Mutating a minibinder against Armadillo repeat-containing protein 8

The target was Armadillo repeat-containing protein 8 from Scleractinia, possibly a single domain of it.

Target sequence: MKTLGLMRNLLSGREDIDRIMLLHGARVMESVKPILDSETRTEDVKEQALCVIANIANGSSAKDFVMRDEILLKRLMHYMMNDSVKLQMAATYCVSNLVWSTEDGAVDRQQKLRDLGVQKLLQSLLTTSDVNLFERVKTALQQFT

Starting minibinder: DAMLDLLIDMTISLVEGKEANPAVVALVGSYTRAEARRLARETGIPYRDFMRRTRLVELQAQLAELLAERAARQ

Co-folded model of the target and the binder:
Amino acid sequence: MKTLGLMRNLLSGREDIDRIMLLHGARVMESVKPILDSETRTEDVKEQALCVIANIANGSSAKDFVMRDEILLKRLMHYMMNDSVKLQMAATYCVSNLVWSTEDGAVDRQQKLRDLGVQKLLQSLLTTSDVNLFERVKTALQQFT
Amino acid sequence: DAMLDLLIDMTISLVEGKEANPAVVALVGSYTRAEARRLARETGIPYRDFMRRTRLVELQAQLAELLAERAARQ
């Protein structure tokens, strides 16, 4: 848990995110992705792992580590449908960072995520009763059009 | 252990990739936002340099805690 917390904190500055992922990105992804695939890790550990991915997705060039990994993208969609609002929030935040329309490459990222079914999934999540998840979902969905 | 080795390398790369302002390096410790604003006014060193040093000190302290925990596990 503390190791993921430090990793998240190291990846919290936008310029730091791109530099760290340039130098260590493969190792970062190899350390975090198995946590998201685990059936035995706790919800809190999985949430922290999703927050690390969200910080990577907040980078500029670092977004490619997430976007090129279609298995991970489908795993994020699975978490968006999770029973836990915490996990839904974290996964939706990852997607929101990937689709942010004012960043370079946004059109291509949005098209890929649309083709994977992310836009339809976001539309279905508008029925949530959680105010924070609703606002996150609405904001992300607005970027697609 | 592989995770901790990665965190060491990430921390080193973050520290080495940013050249510290020599005047801030001479000022030891971390700073609240109020202290950083006051010191920026007094020294001419940008506020963001004080806050970046504070962040680096905090990150290094977190790493040190993890290293101490590893040493204790034997």

All structures and outcomes described here were predicted by computer, and none was measured in an experiment.

The first step combined M3A and M10A in binder helix 1. M3 had packed against target T3, M7 and S31, and M10 against target M7, L10, L11, I20, H24 and V28. The pair scored far below the starting design, which remained the template for further mutation. No reliable complex was predicted. Alanine probably left too much of this largely hydrophobic surface uncovered, although the two losses could not be weighed separately.

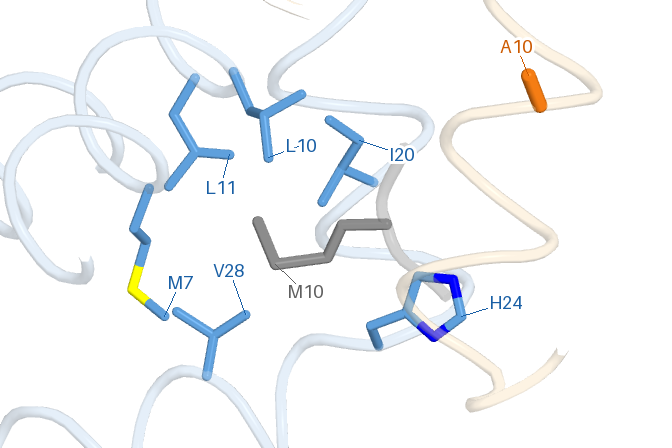
M10A near target M7, L10, L11, I20, H24 and V28, with the designs superimposed, the old side chain gray, the new one orange and target residues blue. These views use one predicted model apiece and draw its polar contacts as dashes; the discussion ignores those that don't recur across predictions.

Step 2 paired D9I with R55F. Binder D9 had formed a salt bridge with target R27 and a backbone hydrogen bond with H24. R55, in helix 4, had hydrogen-bonded to target S12 and the backbone of N9 and L10, and formed a salt bridge with D16. The mutations were expected to hurt badly, and the binder could not be placed with confidence. Neither hydrophobic replacement could supply a charge, a plausible cause.

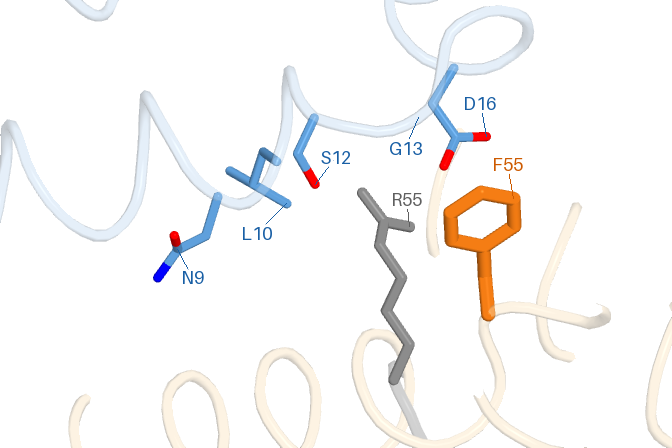
R55F near target N9, L10, S12 and D16, with the designs superimposed.

Step 3 introduced L6N and S13F in helix 1. Binder L6 had rested on target M7, H24, R27 and V28, while S13 hydrogen-bonded to H24 and, through a backbone bond, to R19. This variant scored below the template. The asparagine touched only R27, and the phenylalanine lay against target R19, I20, L23 and H24. The ring's added packing apparently did not repay the lost hydrogen bonds and leucine contacts.

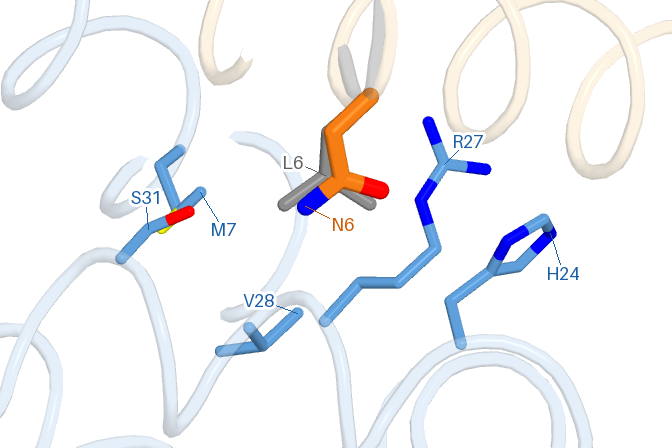
L6N beside target M7, H24, R27, V28 and S31.

In step 4, S13N altered the same serine, and L59A shortened a helix 4 leucine that had packed on target N9 and L10. The combination was computed to be unfavorable. The asparagine kept the serine's bonds and reached target L23, but the alanine hardly met the target. Binder R55 gained a salt bridge to target E15 while losing its bonds to the backbone of N9 and L10. L59 may have helped seat that arginine, though neither mutation was tested alone.

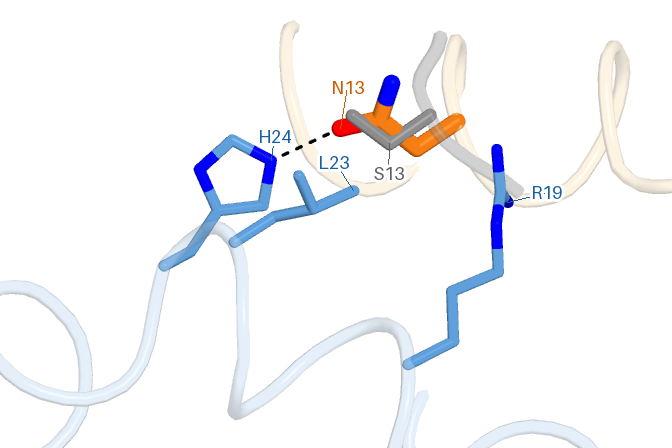
S13N beside target R19, L23 and H24.

Step 5, E69H, replaced a helix 4 glutamate that had formed a salt bridge with target K2. It was expected to hurt severely, and no dependable binding arrangement emerged. A mostly neutral histidine would be a poorer partner for lysine, but that contact alone hardly explained so large an effect.

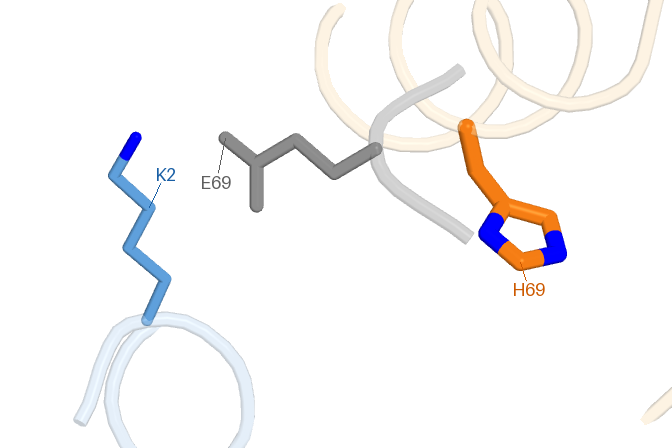
E69H near target K2, with the designs superimposed.

L7M and L66K came together in step 6. Binder L7, in helix 1, had contacted target T3, L6 and M7, and L66, in helix 4, had covered target K2, T3 and L6. The result fell far below the template, with no trustworthy placement. A lysine facing target K2 might have been repelled, but the flexible methionine could also have contributed.

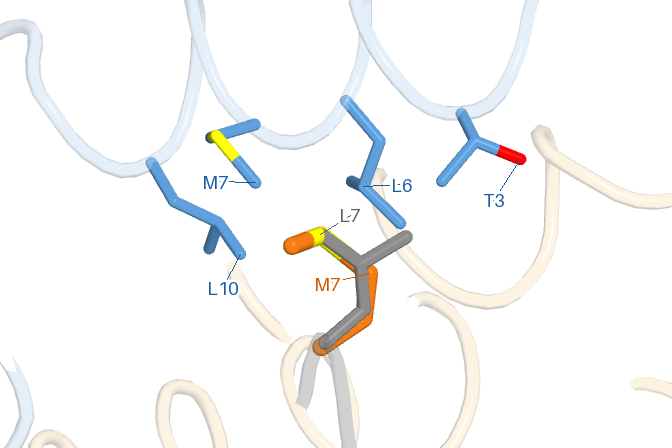
L7M beside target T3, L6, M7 and L10.

Step 7 made L6K alone, at the binder leucine lying on target M7, H24, R27 and V28. The mutation was computed to be strongly unfavorable and left the docking uncertain. Positive charge probably suited neither the hydrophobic residues nor the neighboring arginine. Together with step 3, this suggested a preference for a nonpolar side chain.

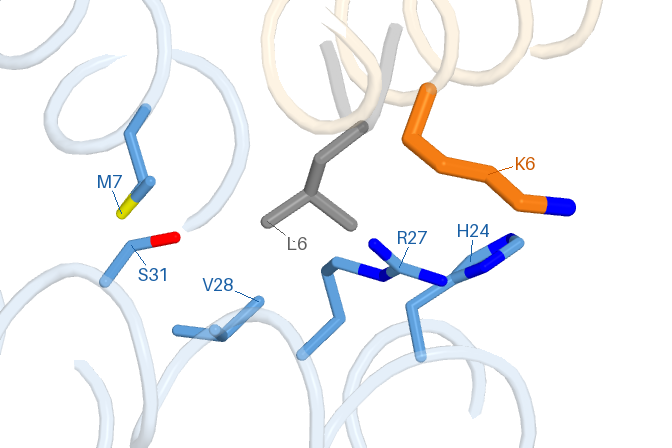
L6K beside target M7, H24, R27, V28 and S31.

Step 8 tested D5G in helix 1, where the aspartate had only grazed target R27. The variant scored level with the template and was not kept. Glycine made similarly marginal contact, so this side chain seemed to contribute little.

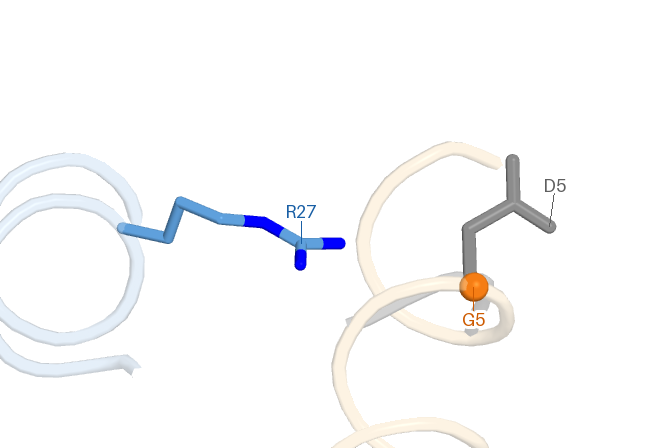
D5G beside target R27.

In step 9, L66I exchanged the binder leucine over target K2, T3 and L6 for its isomer. It scored above the template and took its place. Isoleucine touched the same residues, while binder R55 gained packing and a backbone hydrogen bond with target S12, and E69 gained packing on K2. The different branching may have settled helix 4 better while preserving hydrophobic character.

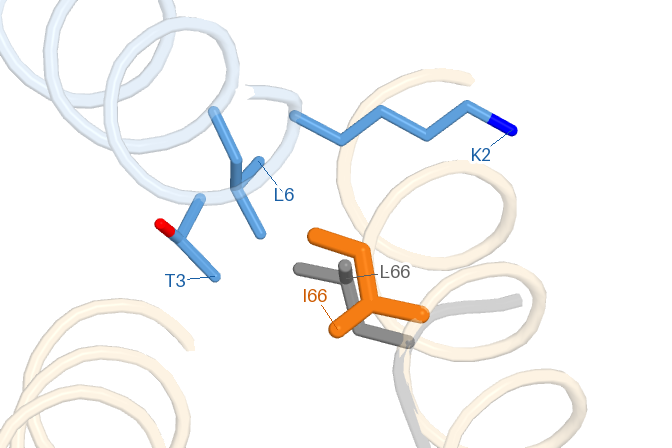
L66I beside target K2, T3 and L6.

Step 10 made R55T. In the new template, this arginine had bonded to the backbone of target N9, L10 and S12 and paired with D16. The mutation was expected to hurt greatly, and no credible complex was found. Threonine, although polar, was presumably too short to span those partners, and it lacked the charge.

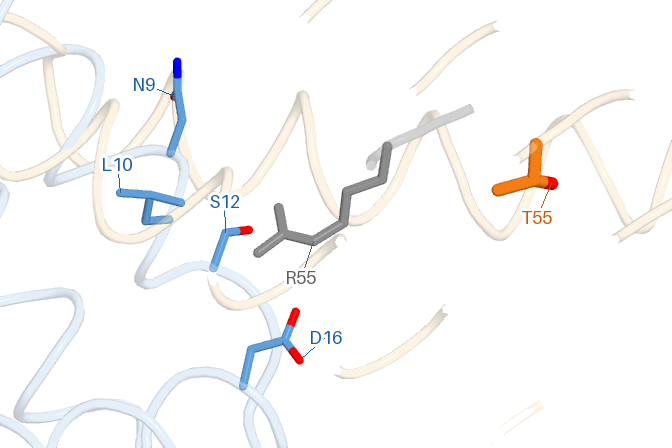
R55T near target N9, L10, S12 and D16, with the designs superimposed.

Step 11, D9S, changed only the binder aspartate that had engaged target H24 and R27. It scored far below the template, without a well-defined binding position. Serine could not form the salt bridge to R27, which was the likeliest reason.

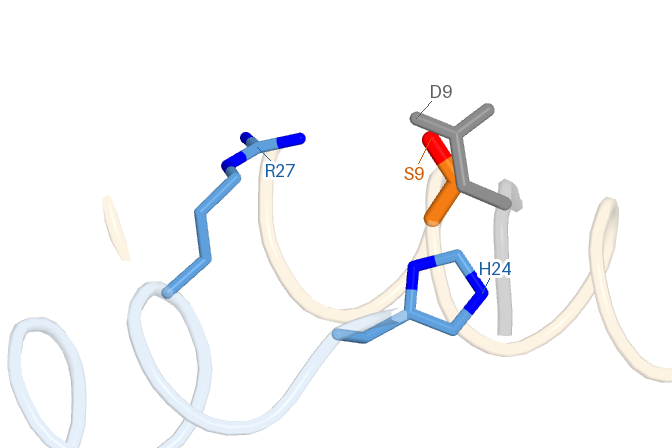
D9S beside target H24 and R27.

Step 12 tried R55W at the binder arginine linking target N9, L10, S12 and D16. The computed effect was highly unfavorable, and the placement was again unreliable. Since a large side chain fared as poorly as a small one, the site appeared to need arginine's charge and hydrogen bond donors more than bulk.

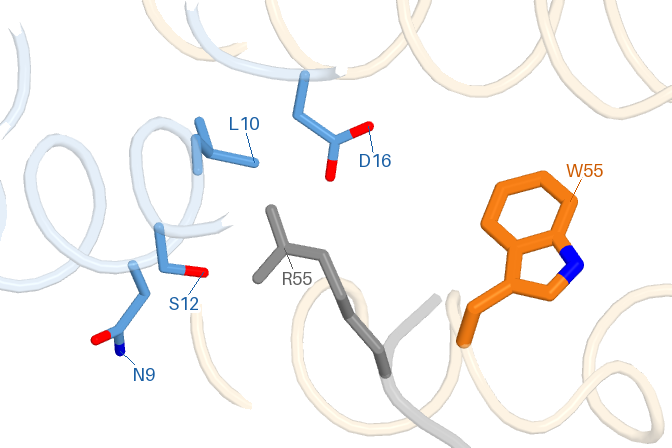
R55W beside target N9, L10, S12 and D16.

Step 13 made V25T in binder helix 2, at a position without lasting target contact. The mutation was computed to be favorable and joined L66I in the template. Threonine also stayed clear of the target, so the contacts did not explain the gain.

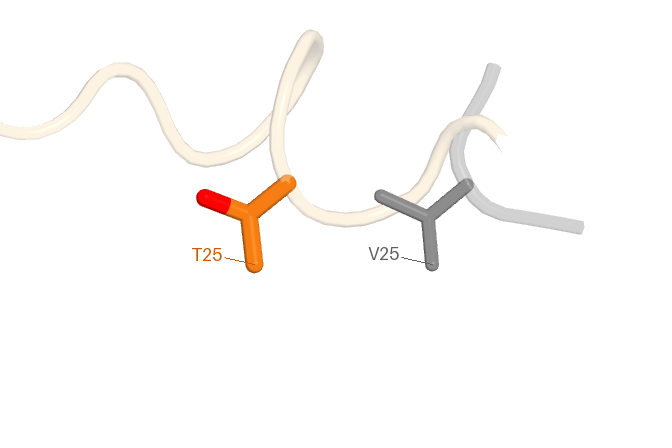
V25T with the designs superimposed and no target residue near enough to be drawn.

Step 14 combined I12R in helix 1 with R33P in helix 3. Neither original residue had touched the target consistently. The pair was expected to help, and both mutations were carried forward. The new residues made no steady contact either, but the interface shifted. Binder T11 gained target L10, L14 gained R19, and K18 paired with E15. Meanwhile binder M3 lost target S31, L6 lost H24, and R52 lost its salt bridge to D16. The benefit was probably indirect, perhaps through the binder's fold, and could not be assigned to either mutation.

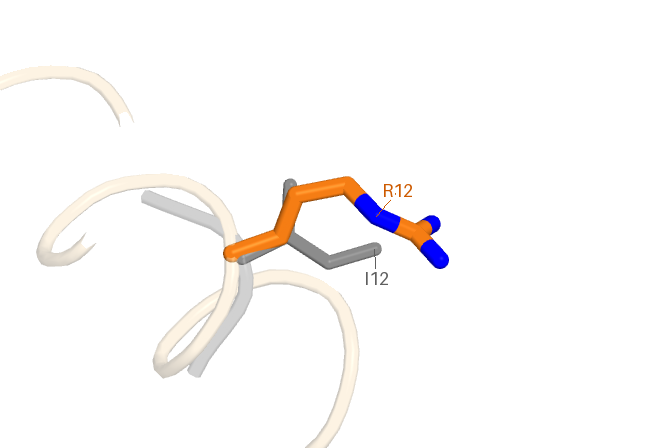
I12R, with no target residue near enough to be drawn.

Step 15 applied M10A by itself, removing the binder methionine that had spanned target M7, L10, L11, I20, H24 and V28. The variant scored below the template. Alanine merely brushed target L10, I20 and H24, and binder D9 lost its backbone bond with H24. Although some other contacts returned, the long side chain seemed necessary to fill this hydrophobic patch.

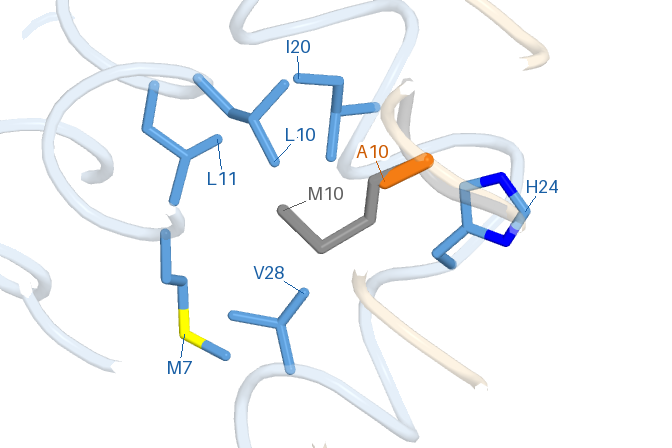
M10A beside target M7, L10, L11, I20, H24 and V28.

Step 16 paired L14V with R55M. Binder L14 had packed on target D16, R19 and I20, and R55 had bonded to target N9, L10 and D16. Together they were computed to be very unfavorable. Valine kept D16 and I20 but lost R19, while methionine scarcely reached D16. Losing the arginine's polar bonds fitted the earlier results at position 55, though valine's share was unknown.

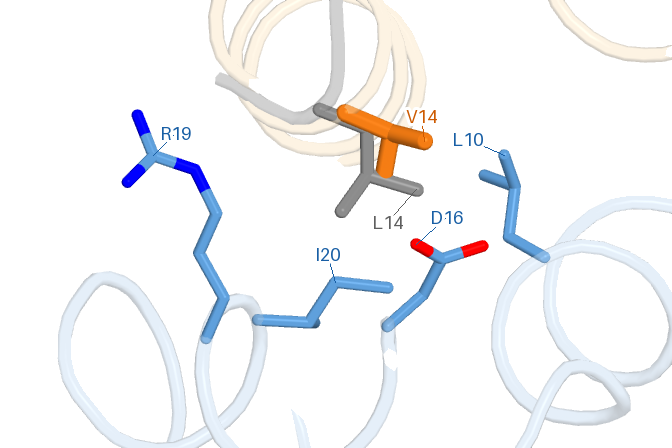
L14V beside target L10, D16, R19 and I20.

In step 17, L7P replaced the helix 1 leucine that had rested on target T3, L6 and M7. The outcome lay far below the template. Proline retained only T3, and binder M3 lost its own contact with that residue. Besides covering less surface, proline lacks a backbone amide hydrogen and may have distorted the helix.

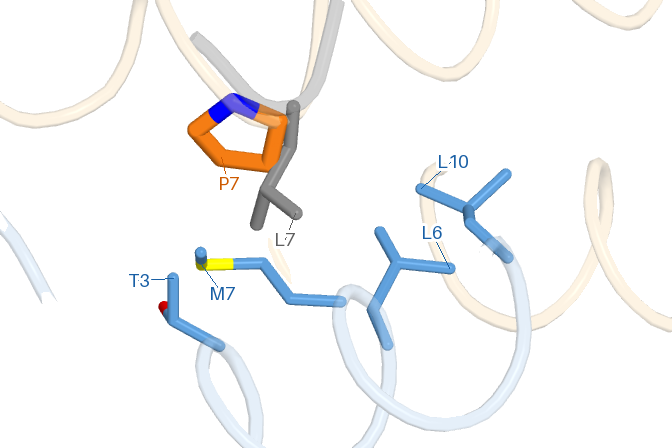
L7P beside target T3, L6, M7 and L10.

Step 18, D9N, substituted an amide for the binder carboxylate that had paired with target R27. It was expected to hurt. The backbone bond with target H24 survived, but the salt bridge disappeared, as did the bond between binder S13 and target R19. Because asparagine has nearly the shape of aspartate, the comparison pointed to charge as the useful property.

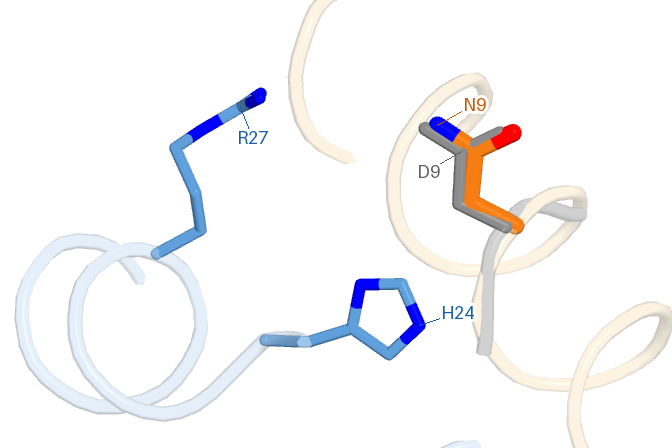
D9N beside target H24 and R27.

Step 19 joined D9T to R52Y. Binder D9 had engaged target H24 and R27, and R52, in helix 4, had packed against target E15 and formed a salt bridge with it. The pair scored below the template. Threonine only packed on H24, while tyrosine packed on and hydrogen-bonded to target D16. Both positions had traded salt bridges for neutral contacts, and either loss may have mattered.

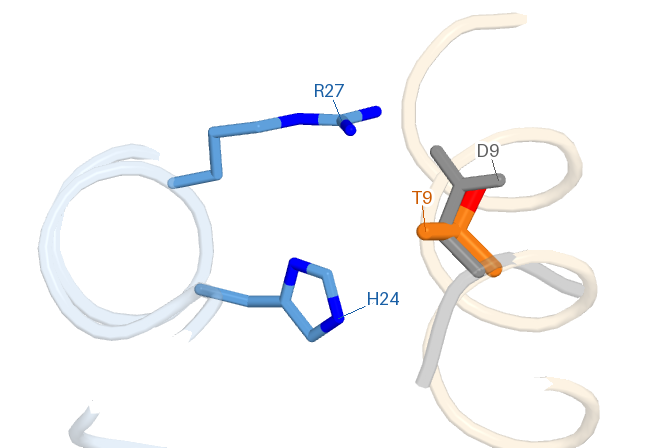
D9T beside target H24 and R27.

The best design was therefore the template from step 14, carrying I12R, V25T, R33P and L66I. It scored far above the starting design, and its interface was predicted with confidence.

Final minibinder: DAMLDLLIDMTRSLVEGKEANPAVTALVGSYTPAEARRLARETGIPYRDFMRRTRLVELQAQLAEILAERAARQ

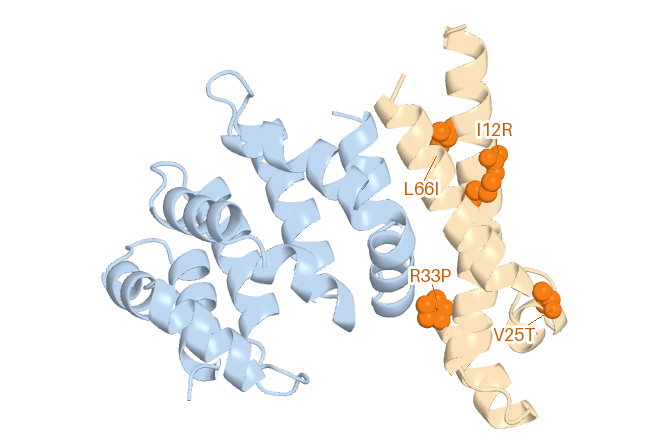
The final complex, with the target pale blue, the binder pale orange and the side chains that differ from the start as orange spheres.

Overall, the predictions favored a hydrophobic face on binder helix 1, with M10 filling the patch around target M7, L10, L11, I20 and V28. Binder L6 and L7 extended this face toward target V28 and T3. M3 and L14 also packed there, although neither was mutated alone.

Around that face, the predictions favored complementary charges: aspartate at binder position 9 for target R27, and arginine at 55 for target D16 and the backbone of N9 and L10. Binder K18 and R52 added salt bridges in the acidic region of target E15 and D16, and S13 supplied hydrogen bonds to R19 and H24. Isoleucine was preferred to leucine at binder position 66, and glutamate to histidine at 69, though neither made steady contact in the final model. Positions away from the target also offered room for predicted gains. The changes to avoid were neutralizing binder D9 or R55, shortening M10, placing positive charge at position 6, and introducing proline at position 7.